# Exploring a nanobody interface with a RelE/StbE family toxin

The target was an addiction module RelE/StbE family toxin from Cytophagales, possibly one domain of the protein.

Target sequence: MNLYKITITRSASKELKKLPRKVNNQLIPLIKGLAIDPRPASSSKLRGNNQYWRIRSGNYRIIYSIDDHVQIIDIIKIGHRKDVYRD

Starting binder, a 125-residue nanobody: QVQLVESGGGLVQTGGSLRLSCAASGRTSALYAMGWFRQAPGKEREFVSSISTSDGSTFYANSVKGRFTISRDNAKNTVYLQMNSLKAEDTAVYYCAASVIEGDFGGNANFYFYWGQGTQVTVSS

Numbering runs sequentially along each chain and follows no antibody scheme. Nothing here was made or assayed, so all structures and binding effects are computed predictions.

The target site combined a strand (Lys5 to Ile8), neighboring loop residues such as Leu3, and helical residues from Ser13 to Ala35. The binder approached it mainly through its third complementarity-determining loop, CDR3. Each trial was built on and compared with the baseline, the best design up to that point.

## Trial 1

The CDR3 substitution p.Gly103Phe was predicted to diminish binding. Binder Gly103 had only grazed target Ile8, and the variant could not be placed reliably on the target. Glycine permits backbone shapes that other residues disfavor, so phenylalanine may have distorted or crowded the loop. The starting design remained the baseline.

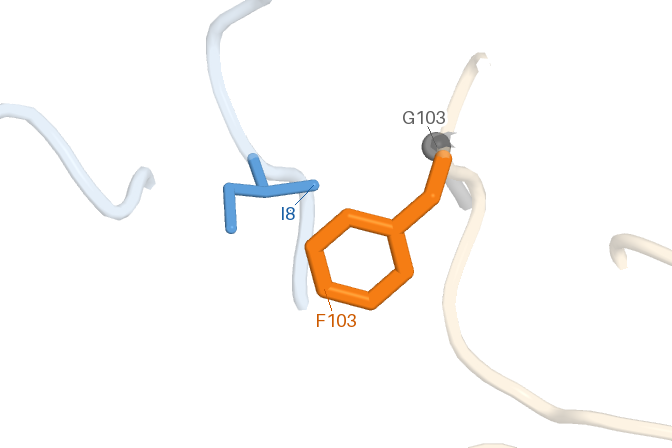
Close-up of p.Gly103Phe near target Ile8, overlaid on the earlier design's pose, with the old side chain gray, the new one orange and target residues blue. Here and below, any dashes link polar atoms that lie close in one sampled model; the description keeps to bonds found in a majority of the models.

## Trial 2

Together, p.Ser29Phe in CDR1 and p.Asn110Asp in CDR3 ranked higher and became the baseline. Binder position 29 made no lasting contact in either form. Asp110 gave up asparagine's hydrogen bond to target Asn25 but kept the packing on Ile28 and the backbone hydrogen bond to Lys32.

Elsewhere, binder Tyr112 gained a backbone hydrogen bond to target Lys32 and binder Phe113 reached target Ala35, while binder Tyr32 stopped packing on target Lys5. CDR3 may have settled better against the helix, though neither substitution could be credited alone.

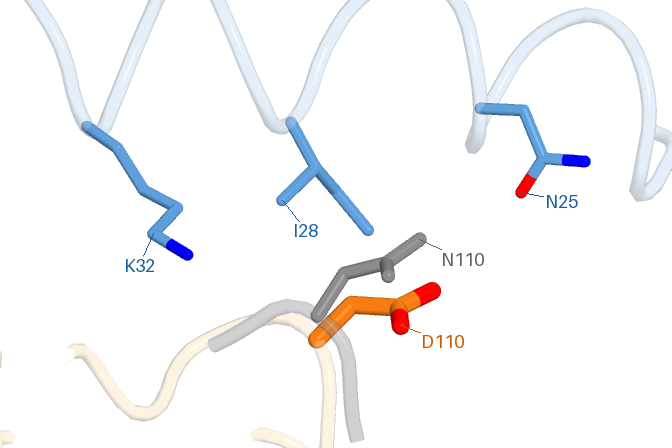
Close-up of p.Asn110Asp with target Asn25, Ile28 and Lys32.

## Trial 3

With p.Ile101Thr and p.Phe113Tyr in CDR3, predicted binding was sharply reduced. No trustworthy complex emerged. In the baseline, Ile101 had packed against target Ile6, Ile8 and Lys32, and Phe113 against target Lys32 and Ala35. Both substitutions added hydroxyl groups, which are costly to bury without a partner, and either could have been responsible. Neither was kept.

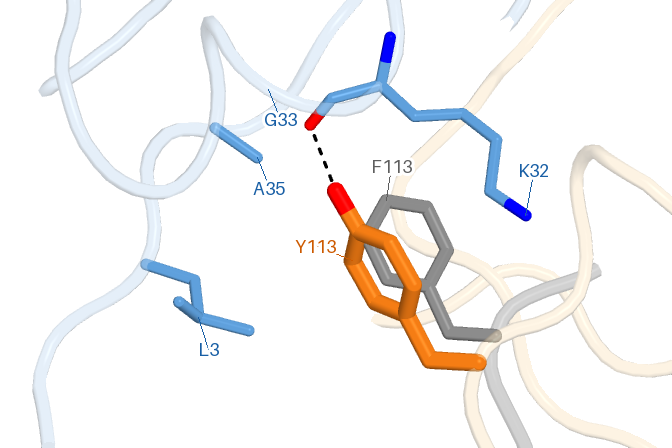
Close-up of p.Phe113Tyr with target Leu3, Lys32, Gly33 and Ala35.

## Trial 4

The CDR3 pair p.Phe111Gln and p.Tyr112Val ranked far lower and was discarded. Binder Phe111 had covered target Ile8, Leu16 and Ile28, while Tyr112 supplied the backbone hydrogen bond to target Lys32. The variant's binding geometry was uncertain. Polar glutamine plausibly suited that hydrophobic patch poorly, but valine could also have altered the loop.

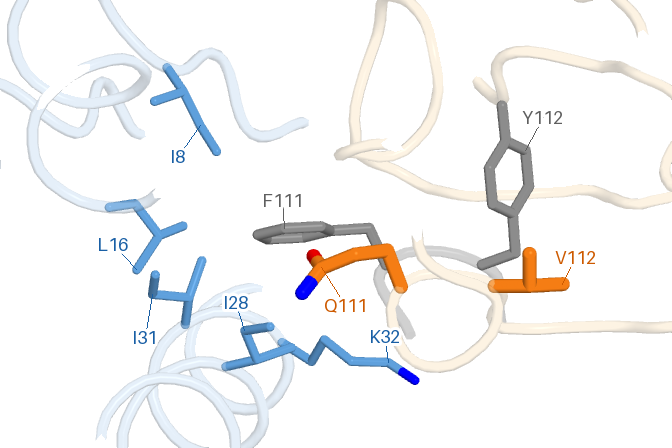
Close-up of p.Phe111Gln and p.Tyr112Val on the earlier design's pose, with target Ile8, Leu16, Ile28 and Lys32.

## Trial 5

Combining p.Tyr32Lys in CDR1 with p.Val100Tyr in CDR3 was expected to reduce affinity greatly, so the baseline stood. Binder Tyr32 had only brushed target Leu3. Binder Val100 had packed on Leu3 and formed a main-chain hydrogen bond with target Ile6. With no dependable model of the variant complex, crowding by tyrosine and repulsion between the new lysine and target Lys5 were both only possibilities.

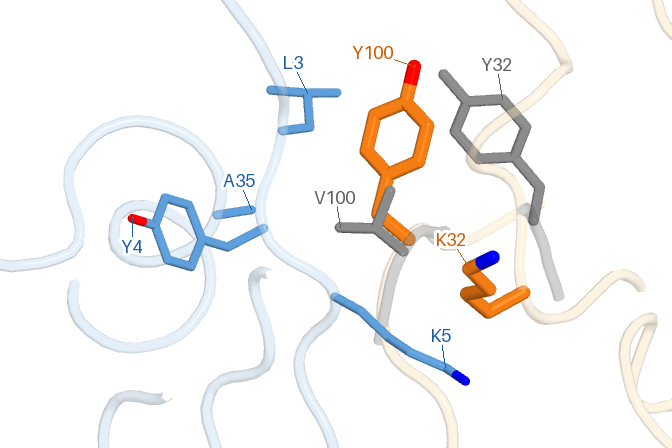
Close-up of p.Val100Tyr and p.Tyr32Lys with target Leu3, Tyr4, Lys5 and Ala35.

## Trial 6

The substitutions p.Val100Ser and p.Phe111Tyr were predicted to diminish binding severely and were dropped. No convincing docked arrangement was found. Serine offered less nonpolar surface to target Leu3, and tyrosine added a hydroxyl to the ring that had met target Ile8, Leu16 and Ile28. Either CDR3 change might have disrupted hydrophobic packing.

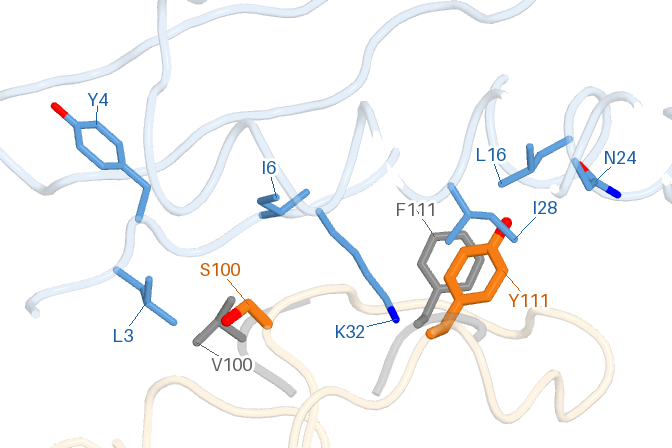
Close-up of p.Phe111Tyr and p.Val100Ser with target Leu3, Ile6, Leu16 and Ile28.

## Trial 7

A variant carrying p.Val100Met and p.Ile101Asp ranked far lower and was set aside. Its position on the target remained unresolved. Methionine preserved nonpolar character where valine had met target Leu3, whereas aspartate put a charge where isoleucine had met target Ile6 and Ile8. Burying that charge seemed the likelier problem, although the pair did not separate the effects.

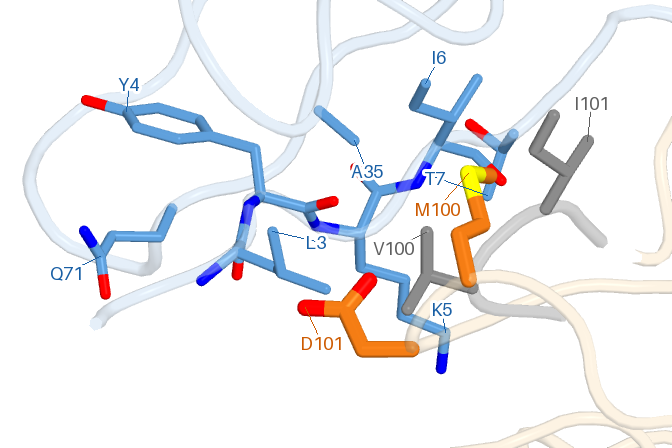
Close-up of p.Val100Met and p.Ile101Asp on the earlier design's pose, with target Leu3, Ile6, Thr7 and Ala35.

## Trial 8

After p.Tyr112Leu and p.Phe113Ala, predicted binding was greatly reduced, and the baseline was retained. The complex could not be modelled with confidence. Both aromatic CDR3 residues had engaged target Lys32, and Phe113 also touched target Ala35. Alanine probably left that surface uncovered, while leucine may have changed the loop's shape.

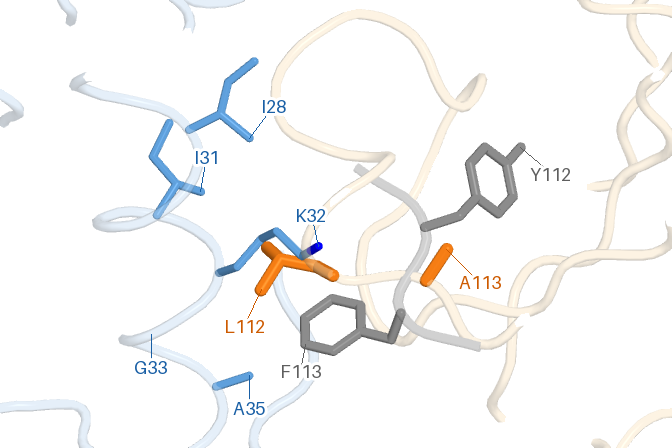
Close-up of p.Tyr112Leu and p.Phe113Ala on the earlier design's pose, with target Ile28, Lys32 and Ala35.

## Trial 9

The pair p.Ile101Leu and p.Tyr112Glu ranked far lower and was not carried forward. No reliable binding mode appeared. Leucine branches differently from isoleucine and may have fitted poorly against target Ile6 and Ile8. Alternatively, glutamate, close to binder Asp110, may have unsettled the backbone that bonded to target Lys32.

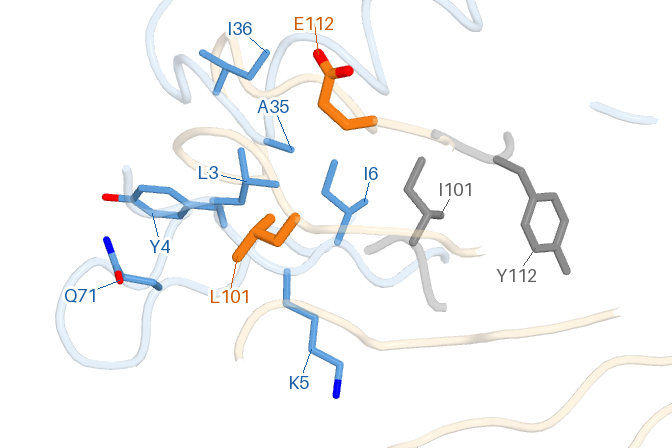
Close-up of p.Ile101Leu and p.Tyr112Glu on the earlier design's pose, with target Leu3, Lys5, Ile6 and Ala35.

## Trial 10

On its own, p.Val100Leu was predicted to boost binding greatly, and it entered the baseline. Leucine preserved valine's packing on target Leu3 and main-chain hydrogen bond with Ile6, and also reached Ala35. One extra carbon apparently let this CDR3 residue bridge the target's loop and helix. The earlier tyrosine, serine and methionine variants each carried a second substitution, so they had not tested this position cleanly.

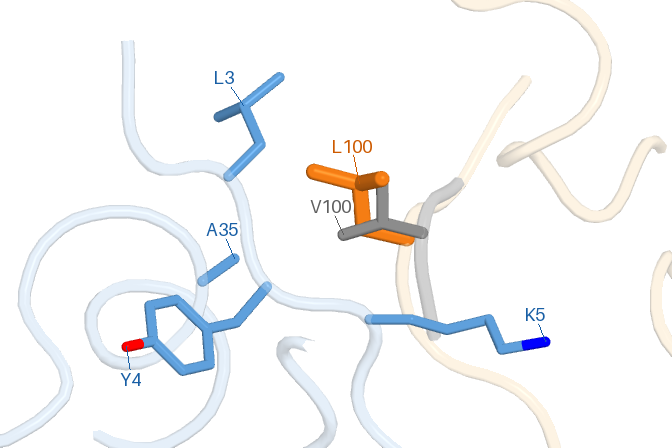
Close-up of p.Val100Leu with target Leu3, Tyr4, Lys5 and Ala35.

## Trial 11

Predicted binding was essentially unchanged by p.Thr53Ser in CDR2 with p.Phe111Ile in CDR3, and neither was adopted. Serine kept threonine's hydrogen bond to target Lys5, consistent with their shared hydroxyl. The smaller Ile111 still packed on target Ile28 but no longer on Ile8 or Leu16. Binder Phe105 gained packing on target Ile8, perhaps compensating.

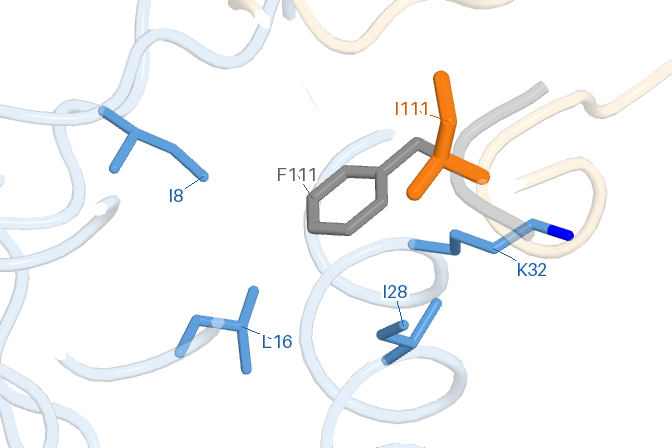
Close-up of p.Phe111Ile with target Ile8, Leu16, Ile28 and Lys32.

## Trial 12

The CDR3 substitutions p.Phe105Val and p.Phe111Ile ranked about level with the baseline, which stayed. Binder Phe105 had skimmed target Ser13 and Lys17, whereas valine packed on Ile8 and Ser13. Binder Ile111 lost phenylalanine's packing and only grazed target Ile28 and Lys32. Nonpolar coverage seemed partly transferable between the two positions.

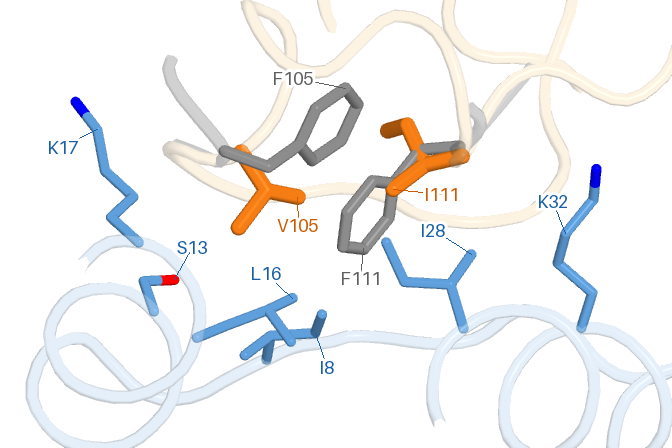
Close-up of p.Phe111Ile and p.Phe105Val with target Ile8, Ser13, Leu16 and Ile28.

## Trial 13

In CDR1, p.Leu31Ile left predicted binding about unchanged and was not retained. Both side chains made only marginal contact with target Lys5, as suited a peripheral position. Binder Phe105 picked up packing on target Ile8 without evident benefit.

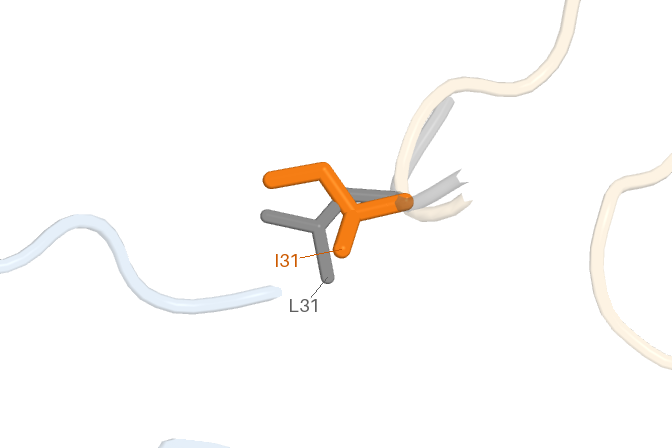
Close-up of p.Leu31Ile, with no target residue near enough to draw.

## Trial 14

Pairing p.Phe111Ile with p.Phe113Met was expected to reduce affinity substantially, so both were discarded. Binder Ile111 again only brushed target Ile28 and Lys32, while Met113 kept the packing on target Lys32 but lost Ala35. New contacts from binder Ile101 to target Ile31, and from binder Phe105 to target Ile8 and Leu16, did not make up the difference. Since Ile111 had been tolerated twice, suspicion fell on losing the ring at 113, or both rings together.

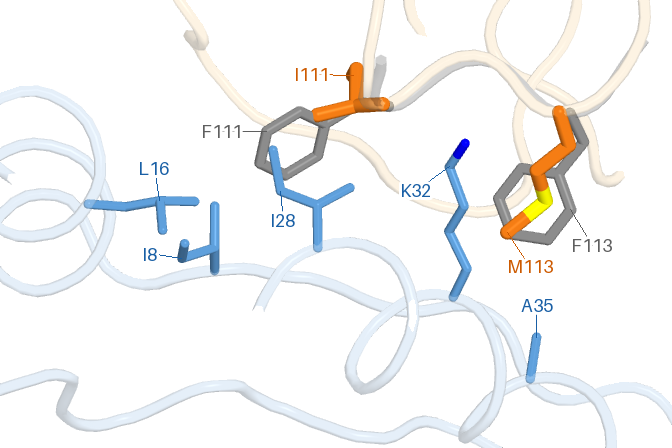
Close-up of p.Phe111Ile and p.Phe113Met with target Ile8, Leu16, Ile28, Lys32 and Ala35.

## Trial 15

The CDR3 substitution p.Glu102Met ranked lower, leaving the baseline in place. Glutamate had formed a salt bridge with target Lys5 and main-chain hydrogen bonds with Ile6 and Ile8. Methionine packed on Lys5 and Thr7 but lost the salt bridge and the Ile8 bond. Binder Ile101 also stopped packing on target Lys32, and binder Asp104 lost its backbone hydrogen bond to target Ser13. The charge pair may have helped align the loop along the strand.

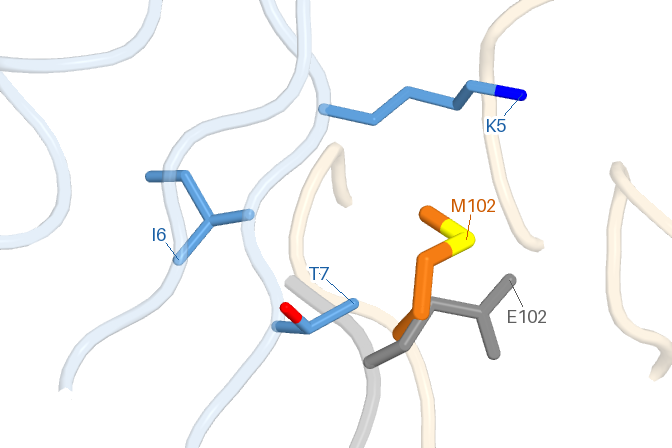
Close-up of p.Glu102Met with target Lys5, Ile6 and Thr7.

## Trial 16

With p.Asn108Ile in CDR3, predicted binding was reduced, and asparagine was kept. It had lightly touched target Ile28, and isoleucine merely added a glancing contact with Lys17. Binder Phe105 replaced binder Ile101 in packing on target Ile8. These small shifts did not clearly explain the result.

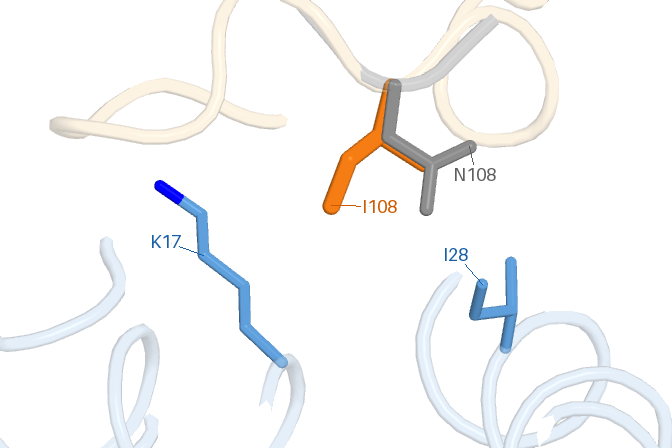
Close-up of p.Asn108Ile with target Lys17 and Ile28.

## Trial 17

Together, p.Ser54Asp in CDR2 and p.Glu102Trp in CDR3 were predicted to diminish binding strongly and were dropped. Binder position 54 had no persistent contact before or after. Tryptophan packed on target Lys5 and kept the main-chain bond with Ile6, but lost the salt bridge and the Ile8 bond, as methionine had. Packing on target Ile8 again passed from binder Ile101 to Phe105. The pattern pointed toward position 102, without clearing Asp54.

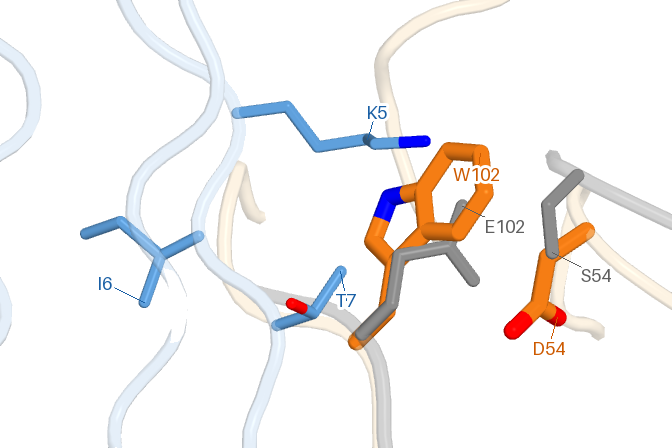
Close-up of p.Glu102Trp and p.Ser54Asp with target Lys5, Ile6 and Thr7.

## Trial 18

Tried alone, p.Phe105Val ranked about the same, and the baseline held. Like phenylalanine, valine only skimmed target Ser13 and Lys17, and it also grazed Ile8. Binder Ile101 and Phe111 ceased packing on target Ile8 without apparent penalty. The ring at 105 therefore seemed dispensable.

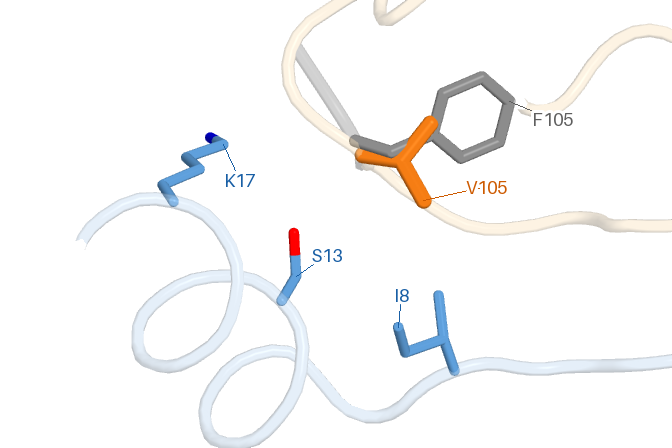
Close-up of p.Phe105Val with target Ile8, Ser13 and Lys17.

## Trial 19

The combination of p.Thr53Ile in CDR2 and p.Phe105Trp in CDR3 was expected to reduce affinity and was not kept. Isoleucine traded threonine's hydrogen bond to target Lys5 for packing. Tryptophan went beyond phenylalanine's light touches to pack on target Ile8, Ser13, Leu16 and Lys17. However, binder Ile101 lost its packing on target Lys32, and binder Asp104 its backbone hydrogen bond to target Ser13. Either the missing hydroxyl or displacement by the larger ring could have outweighed the added contact.

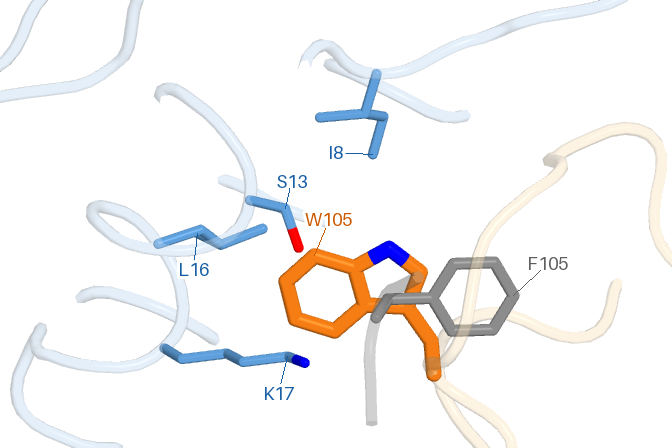
Close-up of p.Phe105Trp with target Ile8, Ser13, Leu16 and Lys17.

## The final design

The best design came from trial 10 and carried p.Ser29Phe, p.Val100Leu and p.Asn110Asp. It ranked far higher than the start, and its predicted interface was moderately confident.

Final sequence: QVQLVESGGGLVQTGGSLRLSCAASGRTFALYAMGWFRQAPGKEREFVSSISTSDGSTFYANSVKGRFTISRDNAKNTVYLQMNSLKAEDTAVYYCAASLIEGDFGGNADFYFYWGQGTQVTVSS

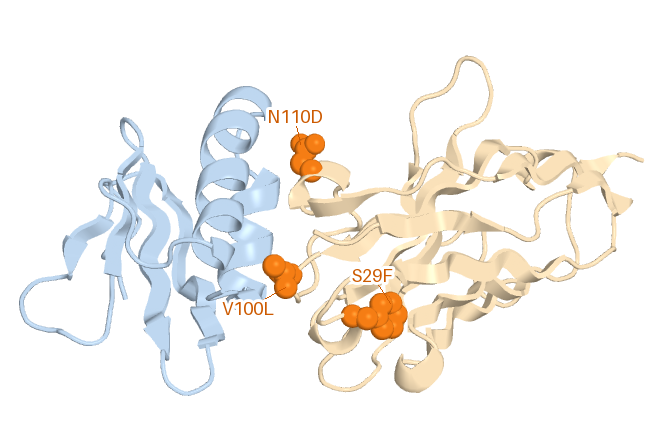
The whole final complex, with the target pale blue, the binder pale orange and side chains that differ from the start as orange spheres.

## What the target wanted from a binder

The predictions favored a CDR3 that paired its backbone with the target strand and laid nonpolar side chains against the adjoining helices. The clearest gain was binder Leu100, spanning target Leu3 and Ala35. Glutamate was preferred at binder position 102, opposite target Lys5, which also bonded to a small hydroxyl side chain at binder position 53. Binder Asp104 formed a salt bridge with target Lys17, though it was never varied.

Evidence from paired substitutions favored keeping binder Ile101 against target Ile6 and Ile8, and binder Phe113 against target Lys32 and Ala35. Binder Asp110 and Tyr112 provided backbone hydrogen bonds to target Lys32. Binder position 111, facing target Ile8, Leu16 and Ile28, appeared to need a nonpolar residue, preferably phenylalanine, although isoleucine was sometimes tolerated. Binder positions 31 and 105 accepted isoleucine and valine, respectively.

The predictions argued against phenylalanine at binder position 103, isoleucine at 108 and giving up the salt bridge at 102. Less directly, they discouraged polar groups at 100, 101, 111 and 113. Extra packing was not enough to raise a design's rank when established contacts were lost along the way.